# A nanobody against a Micromonospora acyl carrier protein

Target, the acyl carrier protein: MSESSSQPEAVTVDQVAAEIVSPVLGVPSVAPDEDFFDHDATSLHLVRMAADAYQRYGVELPLPELFDEPTARGLCRLIREELGAAAGTP

Starting nanobody, numbered sequentially along its chain: QVQLQESGGGLVQPGGSLRLSCIASGRTSSIEVVGWFRQVPGKERTFVSGIDWSGGITYYVNSVKGRFTISRDRAKNTVYLQMNSLKPEDTAVYYCAADVPGERDDYWGQGTQVTVSS

Structure prediction before any mutation:
């Protein structure tokens, strides 16, 4: 049994979209592959998403990679990758 | 409303240092993040570094990581960018910007010129 929601597999795109992306962009929902900049996101909004990810999951995201894939799916992937690295993946 | 004003730019030799300041005024308690951007003539503004207003977590693009340090003095409502080991490619107008939750547009300062040349 996992005692932590910090496990990479426990983080879902829907959770990241609802908990981080939609609140930062000020919209009721976002699709997994919807480009943040199509919602008039600014570069500083992406910094805020990274800050929220740190507060929620304890991960420091590689911000340039978020700019390369500015979507809820991209953000979720980066969070999972950082959680896997911190957890010592085999 | 939030107002931002940058200062601290100037002319410096390669390898030199500058410290930029961004003073925020107005409804500063609403700010969530502050970032530094830079713009070379004929190109778009690009992100340089950012800081979470309350938690103090810092962010950098790879080209400045290890050379630039962003910090914040909450008592003075000021964000700093310490720029060390400056290179000619760092030459740009530097802007600070603030993001406020619930507002789609960011607030911007007027910019401060940094020129790295011998």
């Amino acid at each position: 049994m996992s005692e932590s929601s910090s496990q990479p597999e426990a983080v879902t795109v829907d959770q990241v979209a609802a908990e981080i992306v939609s609140p930062v962009l000020g919209v009721p929902s976002v699709a997994p592959d919807e480009d943040f900049f199509d919602h008039d996101a600014t570069s500083l909004h992406l910094v805020r998403m990274a800050a929220d990810a740190y507060q929620r999951y304890g991960v420091e995201l590689p911000l340039p990679e978020l700019f390369d894939e500015p979507t809820a799916r991209g953000l979720c992937r980066l969070i999972r990758e950082e959680l896997g690295a911190a957890a010592g993946t085999p | 409303q939030v107002q931002l004003q940058e200062s601290g730019g100037g002319l410096v030799q390669p390898g030199g240092s500058l410290r930029l300041s961004c003073i925020a005024s107005g409804r500063t308690s609403s700010i969530e993040v502050v970032g530094w951007f830079r713009q070379v003539p004929g190109k778009e503004r690009t992100f340089v570094s950012g800081i979470d207003w309350s938690g103090g977590i810092t962010y950098y693009v790879n080209s400045v990581k290890g050379r630039f340090t962003i910090s914040r003095d909450r008592a003075k409502n000021t964000v700093y960018l310490q720029m060390n080991s400056l290179k000619p490619e760092d030459t740009a107008v530097y802007y600070c910007a603030a993001d406020v939750p619930g507002e789609r547009d960011d607030y911007w300062g007027q910019g401060t010129q940094v020129t790295v040349s011998s």

All structures and binding effects here are computed predictions rather than laboratory measurements.

## R104K

Problem: Could you tell me whether R104K, in the binder's CDR3, is likely to hurt the interaction?

Solution: No, predicted binding stays about the same. R104 hydrogen-bonds to the backbone of target L25 and H39, while lysine only brushes target T42, so those bonds seem dispensable. The starting design remains the current lead.

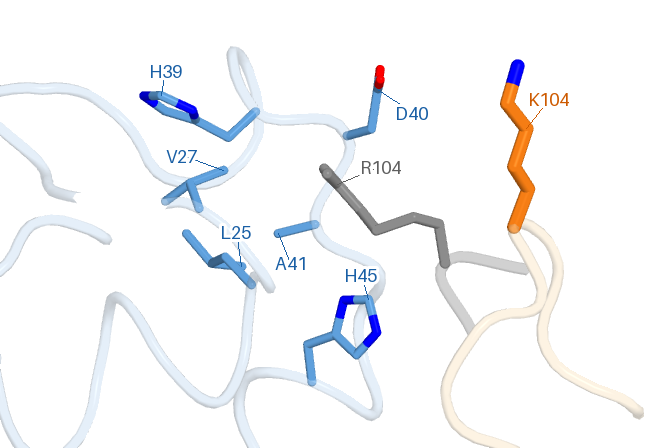
R104K near target L25 and H39, with the old side chain gray, the new one orange and target residues blue. In every panel, a dashed line is a polar contact in that particular model; the text follows the consensus of the predictions, so the two can differ.

## R104L

Problem: Compare the R104L mutant with the current lead: which is predicted to bind more tightly?

Solution: Neither; they look equivalent. Leucine gives up both the charge and the backbone hydrogen bonds, and just grazes target H45. Position 104 evidently needs no positive charge here. The lead is unchanged.

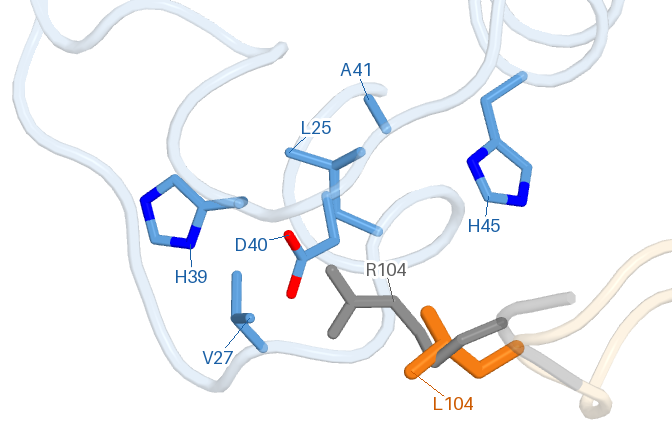
R104L near target L25, H39 and H45.

## Y59D and D106A

Problem: Will Y59D in CDR2, with D106A in CDR3, let the binder engage the target more strongly?

Solution: No, less strongly, by prediction. Y59 lies against target V47, A50 and A51 and hydrogen-bonds to the A51 backbone; D106 hydrogen-bonds to target T42 and touches L44. The mutant cannot be placed reliably and is dropped. Aspartate probably suits that nonpolar helical patch poorly, though either substitution could be responsible.

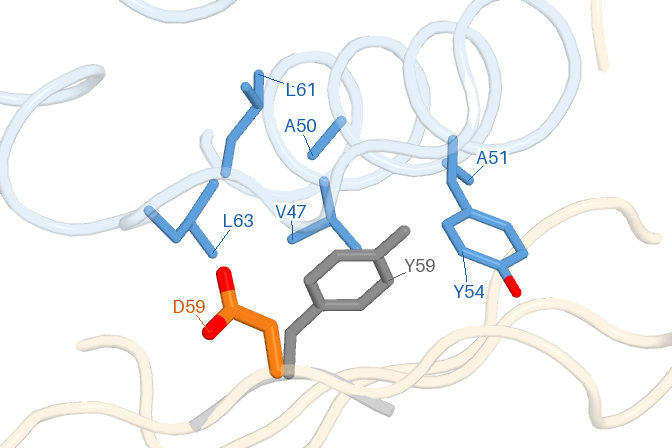
Y59D, laid onto the earlier design's pose, near target V47, A50 and A51.

## Y59D, P101S and R104K

Problem: True or false: Y59D with the CDR3 substitutions P101S and R104K strengthens binding.

Solution: False; predicted binding weakens, and the pose is uncertain. R104K alone is neutral, which points toward losing the Y59 ring or the contact between P101 and target R48. These two cannot be separated, and nothing is kept.

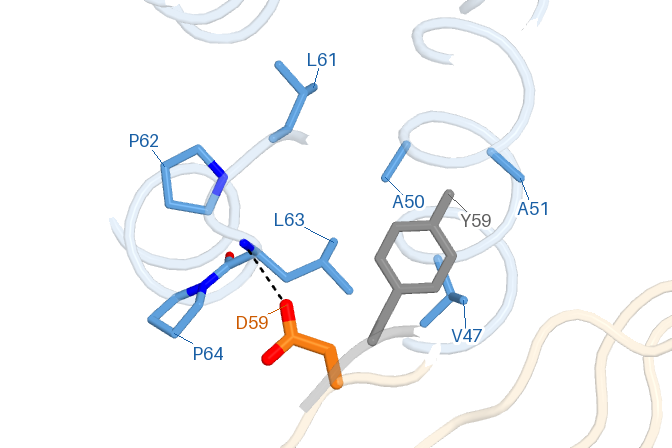
Y59D near target V47, A50, A51 and L63.

## E32R, V33A and D106A

Problem: Given E32R and V33A in CDR1, plus D106A, would the binder hold on more firmly?

Solution: No, the prediction is a looser hold, with no dependable pose. In the lead, E32 forms a salt bridge with target R48, V33 touches L44 and R48, and D106 bonds to T42. An arginine facing R48 could be repelled, but its effect is not isolated. The lead stands.

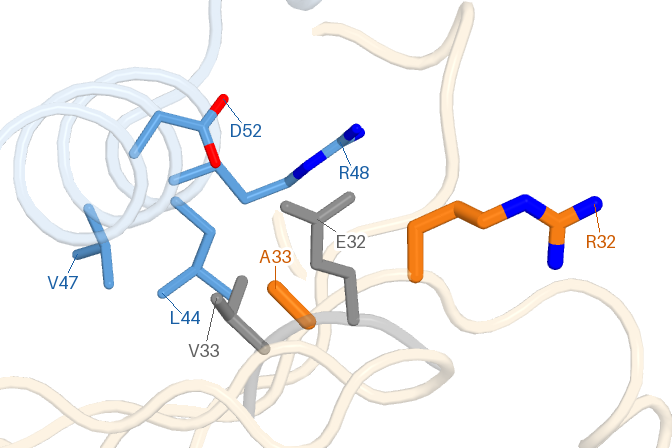
E32R and V33A near target L44, R48 and D52.

## Y59F

Problem: Is Y59F likely to hurt the interaction?

Solution: No, it is predicted to help. Removing the hydroxyl costs the hydrogen bond to target A51, but the ring keeps V47, A50 and A51 and now reaches L63. This patch appears to reward nonpolar contact more than that bond. The gain comes although binder D99 loses its hydrogen bond to target H45, and D106 its packing against T42. Y59F becomes the current lead.

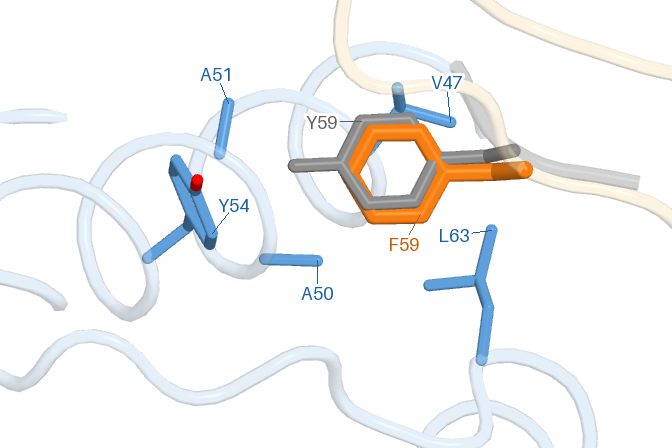
Y59F near target V47, A50, A51 and L63.

## G102D

Problem: Which binds more tightly, the current lead or its CDR3 mutant G102D?

Solution: Neither; the predictions are about level. G102 skims target R48, and aspartate finds no lasting partner. Binder D99, R104 and D106 regain contacts with target H45, H39 and T42, respectively, without net benefit. The substitution is not kept.

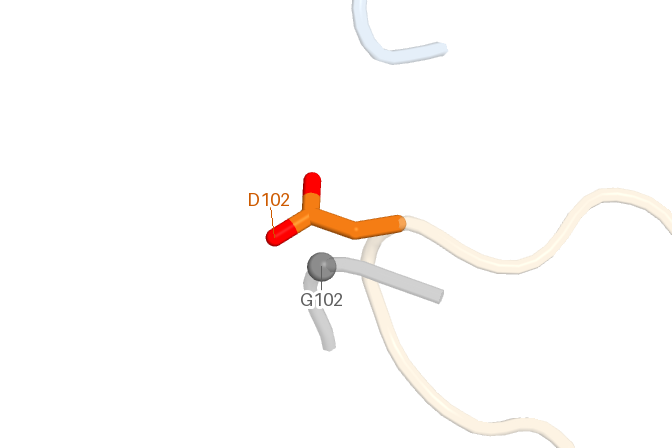
G102D, with no target residue close enough to draw.

## V34T, G35D and A98V

Problem: Will V34T and G35D in CDR1, with A98V in CDR3, strengthen engagement?

Solution: No, predicted binding is far weaker, and no trustworthy pose emerges. All three original residues lightly touch target L44. Added bulk or charge may crowd this leucine or disturb the nanobody's fold, though no single cause is established. The Y59F lead stays.

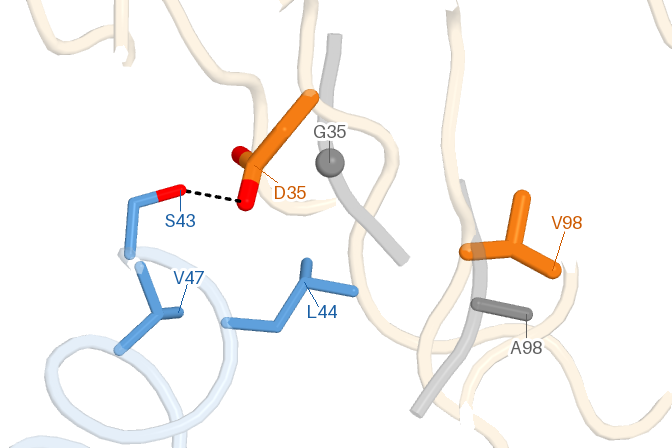
G35D and A98V near target S43, L44 and V47.

## V33A, I57L and R104K

Problem: True or false: V33A, the CDR2 substitution I57L and R104K together strengthen binding.

Solution: True, predicted binding improves. L57 retains isoleucine's contact with target Y54 and adds E60. A33 still touches target L44 and R48 but releases V47, while K104 loses the salt bridge arginine makes with target D40 in the lead. Binder E32 also moves away from the like charge of target D52. Leucine's reach or reduced repulsion may help, but the credit is shared. All three enter the current lead.

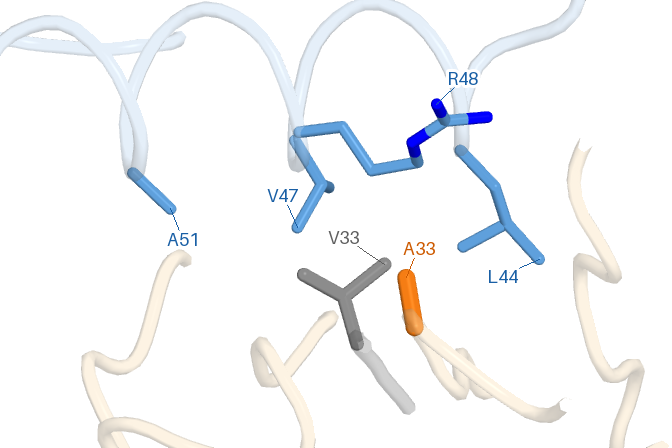
V33A near target L44, V47 and R48.

## F59K and P101A

Problem: With F59K and P101A, would the binder grip more firmly?

Solution: No, the modelled grip is far weaker, and the pose doubtful. The mutant removes the ring covering target V47, A50 and L63, and the proline resting against R48. Lysine's charge plausibly mismatches the nonpolar patch, although P101A may contribute. Neither is kept.

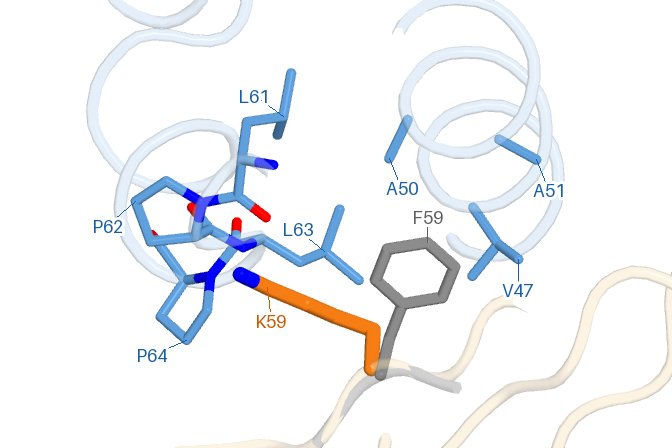
F59K, laid onto the earlier design's pose, near target V47, A50 and L63.

## G102D with A33, L57 and K104

Problem: Could you say whether G102D is likely to hurt the current lead?

Solution: Yes, it is predicted to hurt. Neither glycine nor aspartate contacts the target steadily. Binder E32 gains packing against target R48, but P101 loses it, and framework N62 leaves target P64. The effect is presumably indirect and depends on the background, since the same substitution is neutral earlier. G102 stays.

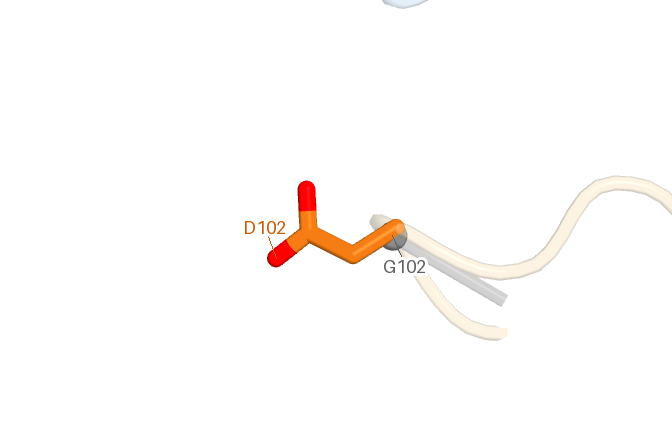
G102D, with no target residue near enough to show.

## D99E

Problem: Compare the CDR3 mutant D99E with the current lead: which binds more tightly?

Solution: The lead does, by prediction. D99 touches target L44 and forms a salt bridge with R48. Glutamate keeps both, packs against H45 and R48, and hydrogen-bonds to H45. These added contacts do not explain the decline; perhaps the longer, more flexible side chain fits with strain. D99 is retained.

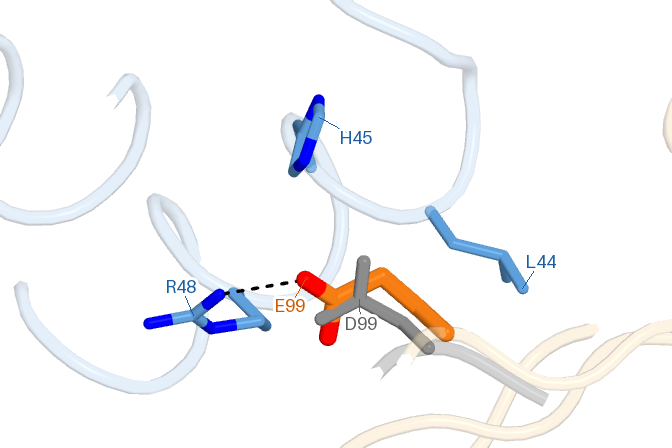
D99E near target L44, H45 and R48.

## S54D and L57I

Problem: Will S54D and L57I, both in CDR2, make engagement stronger?

Solution: No, it is predicted to be much weaker. Binder residue 54 has no persistent contact as serine or aspartate. Isoleucine at 57 keeps target Y54 but loses E60, and binder A33 parts from target L44 and R48. This fits a preference for leucine, but the added charge could also matter. Both are discarded.

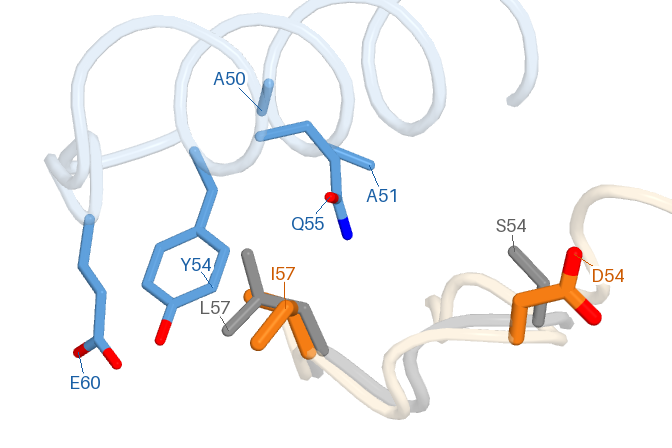
S54D and L57I near target Y54 and E60.

## T58A and P101E

Problem: True or false: T58A in CDR2, with P101E, strengthens binding.

Solution: True, the prediction improves. Neither new residue touches the target steadily, and proline's contact with target R48 disappears. Binder E32 trades its R48 salt bridge for packing, and A33 loses target L44. The contacts leave the gain unexplained; longer-range attraction between E101 and R48 is one possibility. Both substitutions join the current lead.

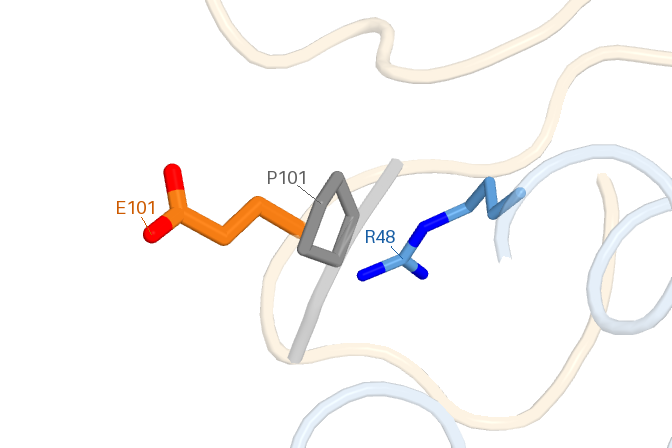
P101E near target R48.

## D52N, D99K and D106F

Problem: Given D52N in CDR2, plus D99K and D106F, would the binder hold more firmly?

Solution: No, far less firmly in the prediction, which yields no reliable pose. In the lead, binder D52 touches target A51, D106 touches T42, and D99 bonds to H45 and R48. Reversing the charge beside R48 is a likely cause, but three acids vanish together. The lead is unchanged.

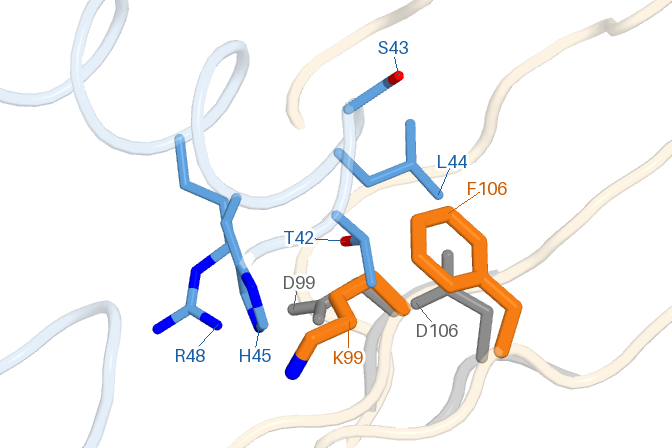
D99K and D106F, laid onto the earlier design's pose, near target T42, H45 and R48.

## A97I

Problem: Is A97I, at the base of CDR3, likely to hurt the interaction?

Solution: Yes, the predicted loss is large. Alanine only grazes target L44, whereas isoleucine presses against it. Binder A33 gains L44 and D106 a hydrogen bond to T42, but framework F37 loses L44 and N62 loses P64. The bulkier residue seems to nudge the target out of its seat. A97 stays.

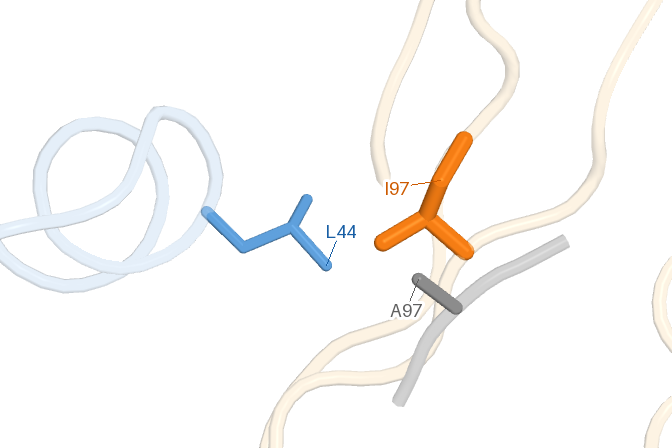
A97I beside target L44.

## K104W

Problem: Which binds more tightly, the K104W mutant or the current lead?

Solution: The lead, by a wide predicted margin. K104 now hydrogen-bonds to the backbone of target L25. Tryptophan instead lies against D40 and H45, while binder D106 gains a bond to T42. Since leucine is tolerated earlier, the ring's bulk is a likelier cause than lost charge. Lysine is kept.

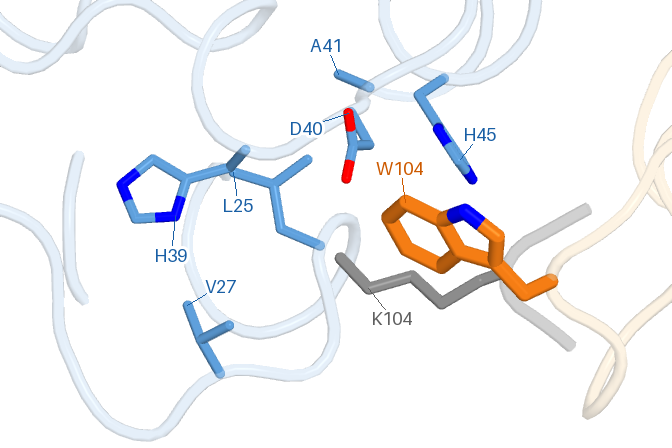
K104W near target L25, D40 and H45.

## A33L, F59R and A97D

Problem: Will A33L, F59R and A97D let the binder engage more strongly?

Solution: No, predicted engagement is far weaker, with no credible pose. A33 sits against target R48, F59 covers V47, A50, A51 and L63, and A97 borders L44. Charges at two nonpolar sites probably fit badly, and leucine adds bulk, but their effects are inseparable. None is carried forward.

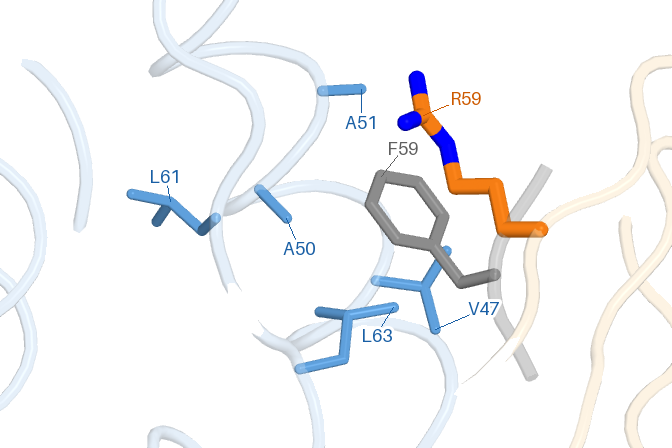
F59R near target V47, A50, A51 and L63.

## What this target wants from a binder

The best design carries V33A, I57L, T58A, Y59F, P101E and R104K. It has a confidently modelled interface and is predicted to bind far better than the start.

Final sequence: QVQLQESGGGLVQPGGSLRLSCIASGRTSSIEAVGWFRQVPGKERTFVSGIDWSGGLAFYVNSVKGRFTISRDRAKNTVYLQMNSLKPEDTAVYYCAADVEGEKDDYWGQGTQVTVSS

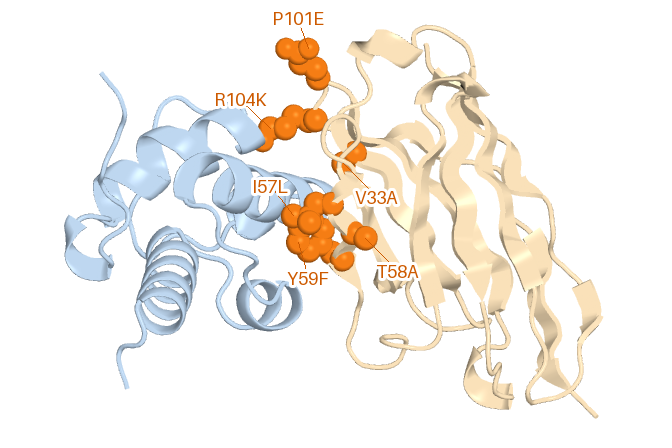
The final complex, with the target pale blue, the binder pale orange and side chains that differ from the start as orange spheres.

The predictions favor nonpolar cover for the target's helical face. Binder F59 meets V47, A50, A51 and L63, with phenylalanine preferred over tyrosine, and L57 meets Y54. The framework rings, never varied, complete this surface: F37 against target S43 and L44, and F47 against S43, V47, L63 and F67.

Around target R48 they favor acidic and small residues. Binder D99 supplies the salt bridge and a hydrogen bond to H45, with aspartate preferred over glutamate, while E32 and A33 lie against R48. At the edge, binder D106 touches target T42, and position 104 accepts lysine, arginine or leucine in the starting background.

The predictions disfavor bulk at binder 97 beside target L44, tryptophan at 104 and, in the later background, aspartate at 102. Charge at 59 and positive residues facing R48 also look best avoided, although these appear only in combined mutants.